# Designing a minibinder for a bacterial TusA family sulfurtransferase

Target, a bacterial TusA family sulfurtransferase: MKFVKDIKADDTLDLVCRMCPLHLLEPGEKLACMKEGQVLEVLTDYDGALEDIPSWCEKCGQEFIGIEEDEDCYKLYIRKKKGNGDGKESVSG

Starting minibinder: SNAREAIGALIDVIRRPGGSPERAVRRLKIYLVMGDAETLEFTAERLRGVRVSRELRAMMRAAVRDRLARTRDPDRRRAIERVLRVVEALPN

The two are predicted to dock like this:
Amino acid sequence: MKFVKDIKADDTLDLVCRMCPLHLLEPGEKLACMKEGQVLEVLTDYDGALEDIPSWCEKCGQEFIGIEEDEDCYKLYIRKKKGNGDGKESVSG
Amino acid sequence: SNAREAIGALIDVIRRPGGSPERAVRRLKIYLVMGDAETLEFTAERLRGVRVSRELRAMMRAAVRDRLARTRDPDRRRAIERVLRVVEALPN
Repeated sequence: MKFVKDIKADDTLDLVCRMCPLHLLEPGEKLACMKEGQVLEVLTDYDGALEDIPSWCEKCGQEFIGIEEDEDCYKLYIRKKKGNGDGKESVSG
Repeated sequence: SNAREAIGALIDVIRRPGGSPERAVRRLKIYLVMGDAETLEFTAERLRGVRVSRELRAMMRAAVRDRLARTRDPDRRRAIERVLRVVEALPN
């Protein structure tokens, strides 16, 4: 569990009030357009994202920096690592 | 551990009469949604009998019920069920 504060993000993806399935597809698409080392801020009000996004980062090789809670949402911070950041799982292996 | 210390501090804030426990409950909810079985069991023990408003109890209950619905691992499910029973029994 990593709670963070004052993280500067290079881009923000706002998923508040969106339907749940998009919380894994859209971060991958955003990260695919970003450079290694850049930080994506994901805004969500879906509790399941607190498990899903860190797990997705681990599977896809992205760095999950941490969580900052706000009054009505969560801010999840992901650092893009070298390579593909679109969220697709590798099927080799 | 740091998680146990943090959870204890949050519960102390929630327990304080006349306070504004909403932020503390919101952070405690994050532990309820993603904590491992040991974290959940510790939280259940420390949370037992703590007075919360009906609204905050409902927030925790909804989060824990949703997590239970998403969880397949039997050991994790048992820990989640234990904390759910504690949350449902919290006085207001």

All structures and effects reported here were predicted by a model and remain plausible but untested.

## Helix 2 near the target's N-terminus

The first mutant, Y31I, scored far above the starting design and became the running best. On binder helix 2, isoleucine packed against the target's M1 and F3, as tyrosine had, and a compact, wholly nonpolar side chain may have fitted these hydrophobic partners better. Nearby, binder R23 gained a salt bridge to target E69, while binder R26 and I30 shed some packing.

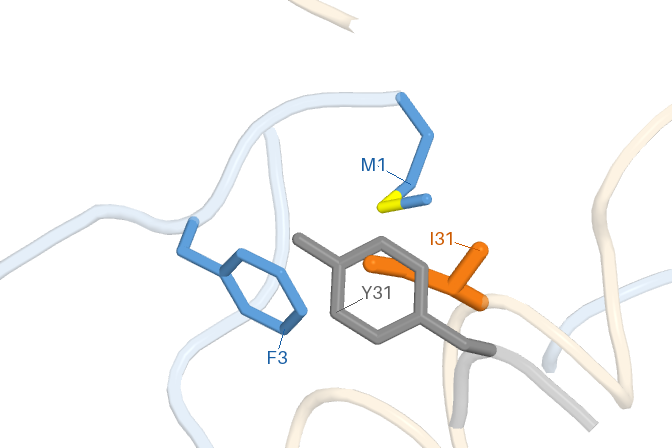
Y31I beside target M1 and F3, with the old side chain in gray, the new one in orange and target residues in blue. Only one of the repeated predictions is pictured each time, with dashes for its possible hydrogen bonds; a bond that most other predictions lack is treated as absent in the text.

With R27Q+I30N+V33A, predicted affinity fell sharply, and the model could not place the binder reliably. These helix 2 residues had covered much of the site: R27 met target F3 and E69, I30 met F3, L50, I67 and Y74, and V33 met D47 and L50. Losing nonpolar surface was a likely cause, though the changes could not be separated.

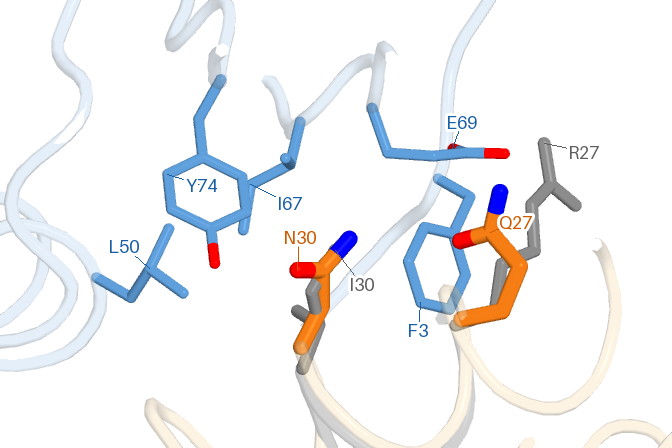
I30N and R27Q overlaid on the earlier pose, near target F3, L50, I67, E69 and Y74.

R27E alone also scored far below the running best, leaving the binding mode uncertain. Arginine had packed on target F3 and formed a salt bridge with E69. Glutamate would probably repel that carboxylate and offer the aromatic ring little.

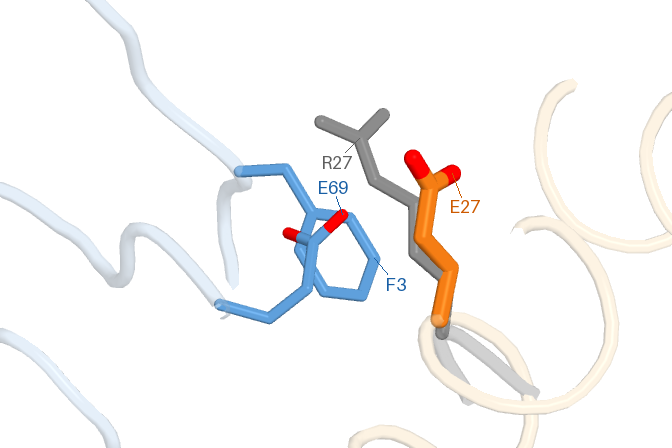
R27E overlaid on the earlier pose, near target F3 and E69.

## Around the target's D47, E51 and Y74

R76M was predicted to impair binding. The arginine, on binder helix 5, had only grazed target E51, and methionine made no lasting contact. So marginal a contact explained little, although positive charge may have helped near this acidic surface.

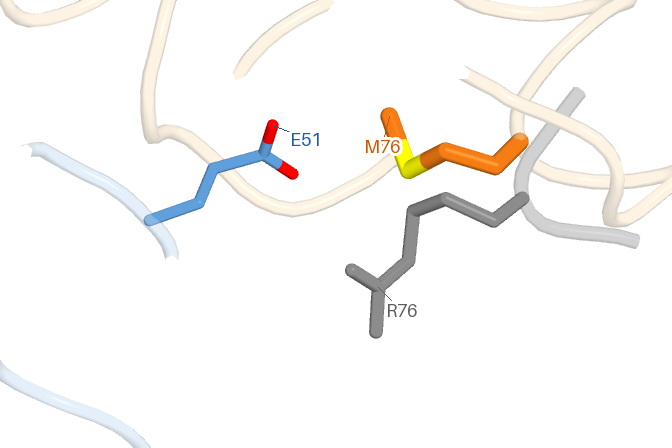
R76M near target E51.

Predicted binding was much weaker for K29V+V33H+M34Y, which had no dependable placement. Binder K29 had hydrogen-bonded to target Y74, V33 had rested on D47 and L50, and M34 on M1, L50 and I67. Valine could not supply that hydrogen bond, and the two rings may have crowded the interface, but no single change could be blamed.

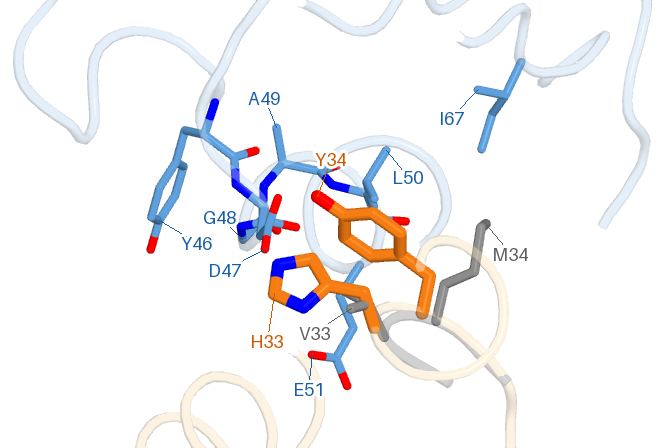
M34Y and V33H overlaid on the earlier pose, near target D47, L50, E51 and I67.

K29F lowered predicted affinity steeply, again without a trustworthy complex. Phenylalanine removed both the charge and the group that had hydrogen-bonded to target Y74. This suggested that the position needed a flexible, polar-tipped side chain more than added hydrophobic bulk.

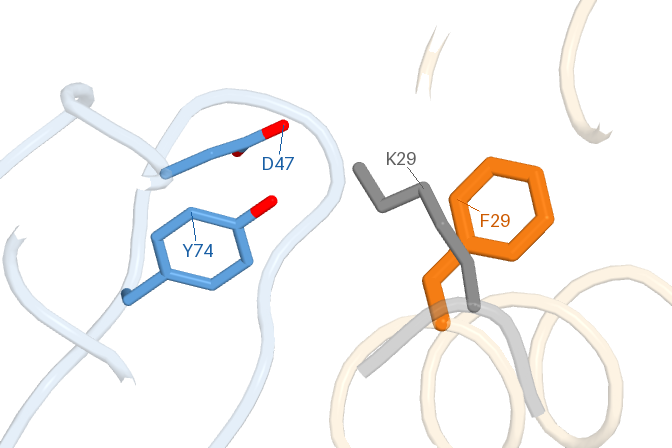
K29F overlaid on the earlier pose, near target D47 and Y74.

R70Q scored far below the running best, and its position on the target was unresolved. From binder helix 4, R70 had lain against target G48 and formed a salt bridge with E51. The shorter, neutral glutamine could not replace that ion pair, which may have steadied this edge of the interface.

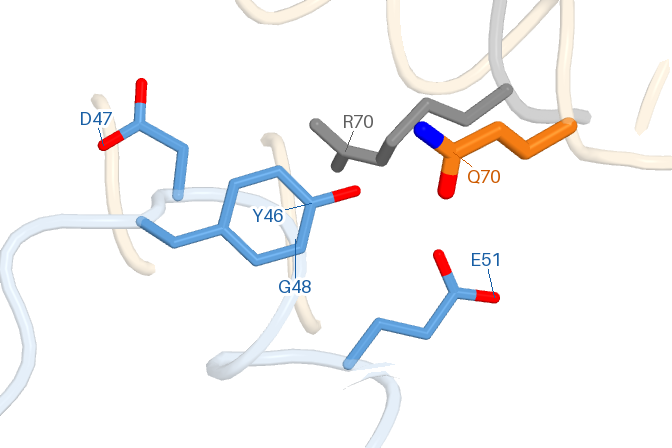
R70Q near target Y46, D47, G48 and E51.

## The target's F3 and the stretch from I67 to Y74

R27L raised predicted affinity greatly and was carried forward as the running best. Leucine kept the packing on target F3 and E69 but gave up the salt bridge, which was therefore dispensable. The binder shifted, bringing helix 1 into play: its N2 met target F3, and its A6 met M1 and F3. Binder I31, V33 and M34 lost contact with target F3, D47 and L50, respectively. A nonpolar side chain, unlike the earlier glutamate, apparently suited the spot beside F3.

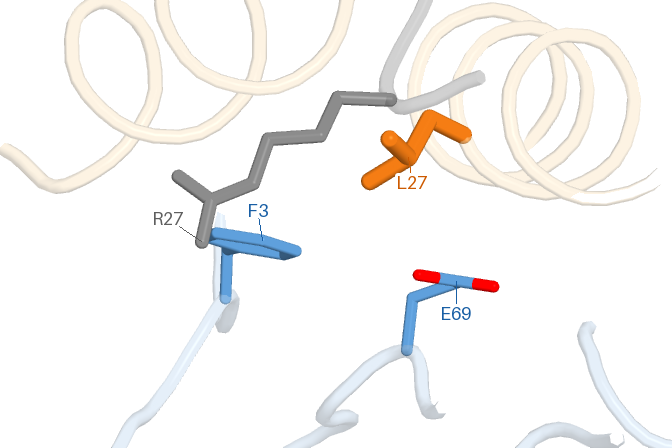
R27L beside target F3 and E69.

Predicted binding became much weaker with I30V. Valine still touched target F3, I67 and Y74 but no longer reached L50 or E69. Packing around the target's N-terminus also rearranged, with binder A6 and I31 leaving M1 and binder L27 leaving F3. Isoleucine's extra carbon seemed necessary to fill the hydrophobic center of the site.

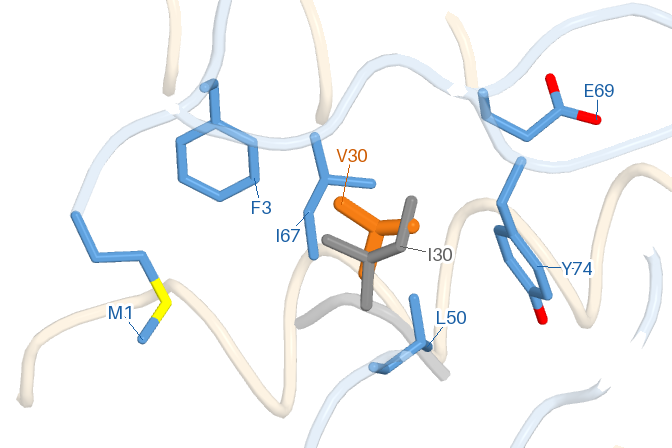
I30V among target M1, F3, L50, I67, E69 and Y74.

R26N was predicted to impair binding severely. In the running best, this helix 2 arginine formed a salt bridge with target E69, hydrogen-bonded to the backbone of D70 and E71, and lay along D72, C73 and Y74. Asparagine hydrogen-bonded to the D70 backbone and to Y74, on which it also packed, but lost the rest. It probably lacked the reach and charge to span this acidic turn.

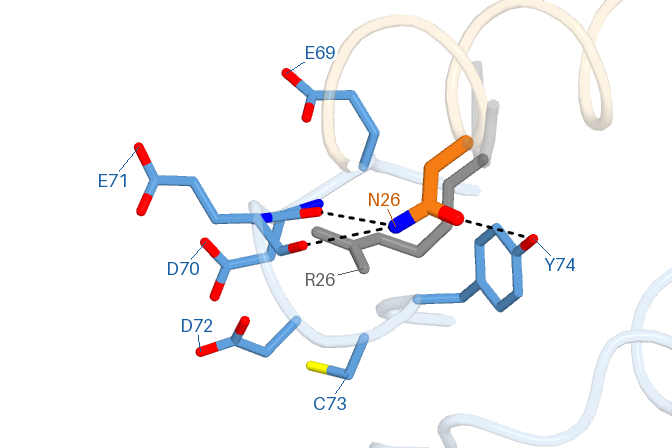
R26N beside target residues E69 through Y74.

E22R left predicted affinity essentially unchanged and was not kept. Neither side chain at this helix 2 position stayed in contact with the target, consistent with its tolerating a charge reversal. New backbone hydrogen bonds from binder S1 and N2 to target M1 brought no evident gain.

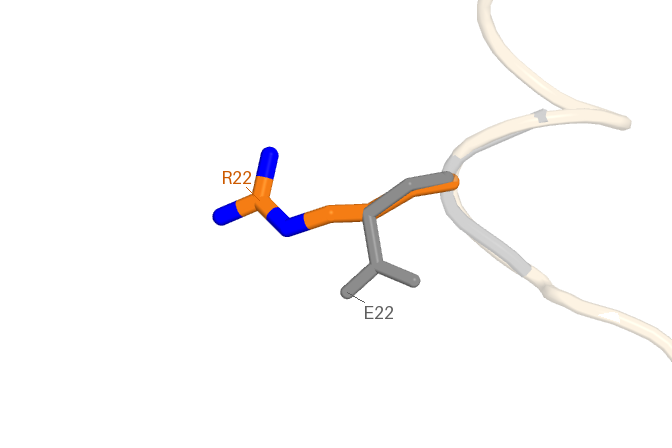
E22R, with no target residue close enough to be drawn.

R26H scored far below the running best, and no convincing complex emerged. Histidine is shorter than arginine and mostly neutral, so it was unlikely to pair with target E69 while also reaching the backbone of D70 and E71.

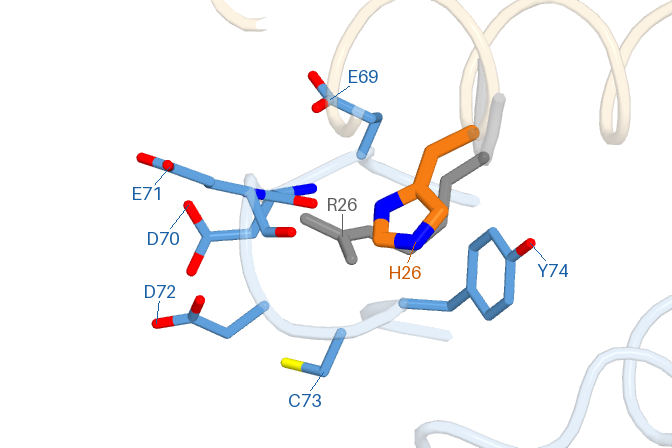
R26H overlaid on the earlier pose, near target residues E69 through Y74.

## Helix 1 and the flanking polar contacts

For A6S+L27M+R67W, predicted affinity dropped a long way. Binder S6 kept target F3 but lost M1, and M27 kept E69 but lost F3. On helix 4, W67 packed against target D47 in place of arginine's salt bridge with E51. Binder I30 also came away from target L50. Poorer hydrophobic packing and the missing ion pair could each have contributed.

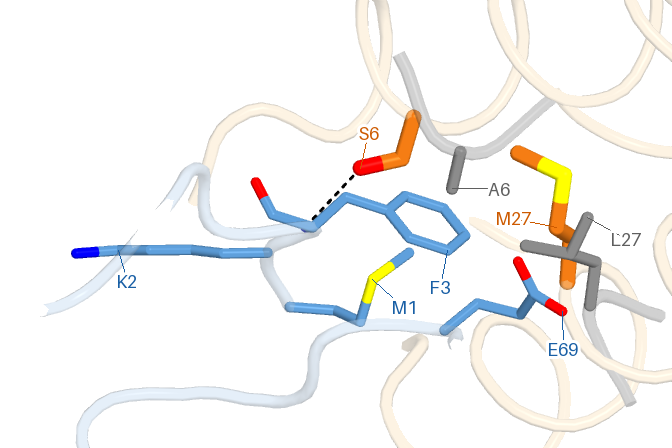
A6S and L27M near target M1, K2, F3 and E69.

E5D+E22R+R23S was predicted to improve binding and became the running best. On helix 1, D5 packed against target F3, which glutamate had only brushed. On helix 2, S23 hydrogen-bonded to target E69, replacing arginine's salt bridge and its packing on E69 and E71, while R22 stayed clear of the target. Since E22R alone had made no difference, the gain more likely involved position 5 or 23, though neither was isolated.

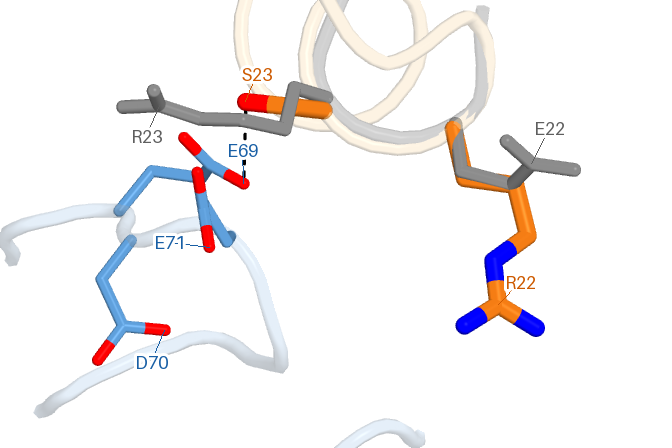
R23S and E22R near target E69, D70 and E71.

A6P+L27G+K29L made predicted binding far weaker, with no reliable docked arrangement. Binder A6 had packed on target M1 and F3, L27 on F3 and E69, and K29 by this stage formed a salt bridge with D47. Proline and glycine tend to destabilize helices, and leucine cannot form an ion pair, so any of the three might have done harm.

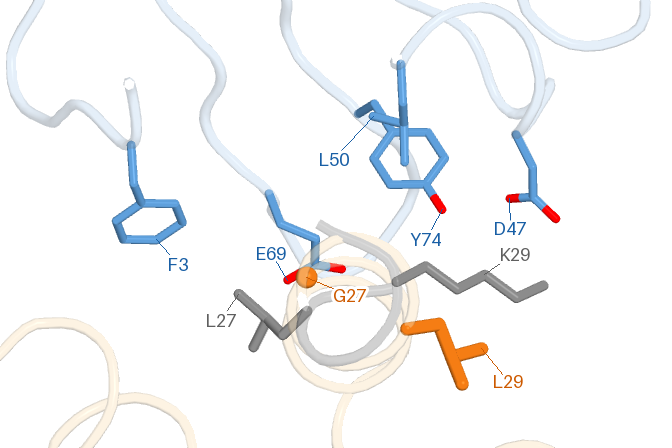
K29L and L27G overlaid on the earlier pose, near target F3, D47, L50, E69 and Y74.

D5N scored about level with the running best, so aspartate stayed. Asparagine touched target F3 more lightly, suggesting that neither the negative charge nor snug packing at this binder position was critical.

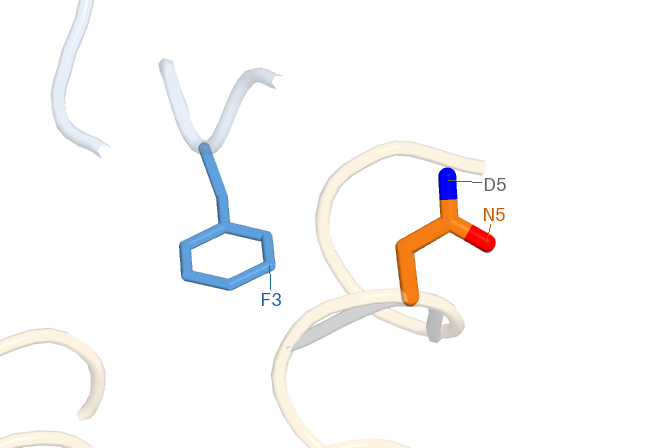
D5N beside target F3.

With R26Q, predicted affinity fell heavily, and the model did not settle on a binding mode. Glutamine could donate hydrogen bonds, but lacked the charge for target E69 and probably the length to follow the turn from D70 to Y74. Like asparagine and histidine, it did not substitute for arginine.

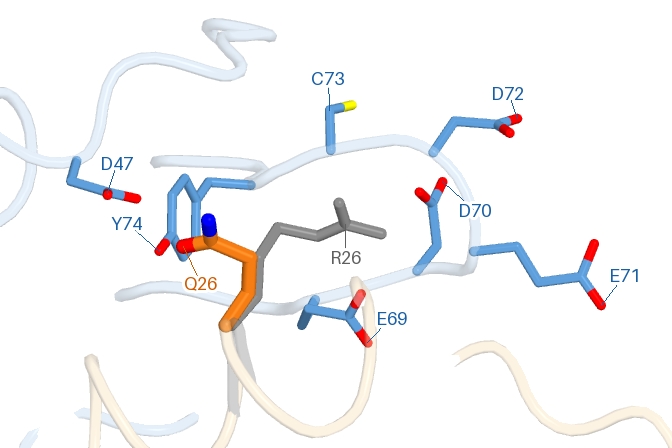
R26Q overlaid on the earlier pose, near target D47 and residues E69 through Y74.

## What the target wants from a binder

The best design overall carried E5D+E22R+R23S+L27 in place of R27, together with Y31I. It scored far above the starting design, and its interface was modelled with confidence.

Final minibinder: SNARDAIGALIDVIRRPGGSPRSAVRLLKIILVMGDAETLEFTAERLRGVRVSRELRAMMRAAVRDRLARTRDPDRRRAIERVLRVVEALPN

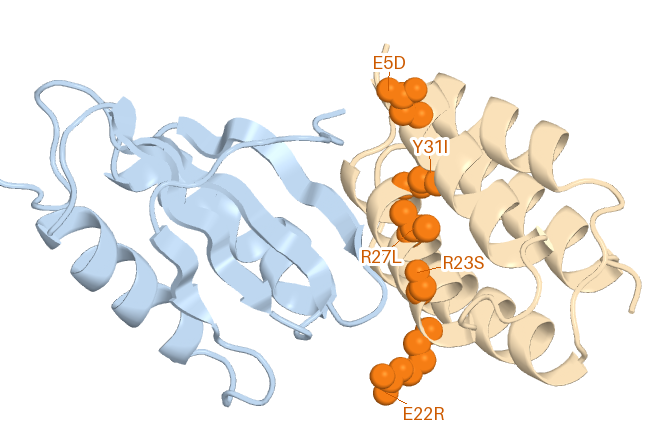
The final complex, with the target in pale blue, the binder in pale orange and side chains that differ from the start as orange spheres.

The predictions favored a well-fitted aliphatic face on binder helix 2. I30 sat among target F3, L50, I67 and Y74, with L27 against F3, I31 against M1, V33 against L50 and E51, and M34 against M1 and I67. Helix 1 added cover for target F3 through N2, D5, A6 and A9.

Around this core, the predictions favored long, positively charged side chains. Binder R26 gripped target E69 and the adjoining backbone, K29 paired with D47, and R67 paired with E51. R70 and R76 also appeared worth keeping from earlier mutants, though neither was among the final contacts. Serine sufficed at binder position 23, position 22 accepted either charge, and position 5 accepted aspartate or asparagine.

The predictions argued against shortening binder I30, replacing R26 with a shorter neutral residue, putting an acid at 27 or phenylalanine at 29, and removing the charge at 70 or 76. At positions 27 and 31, they preferred compact hydrophobic side chains to the original arginine and tyrosine.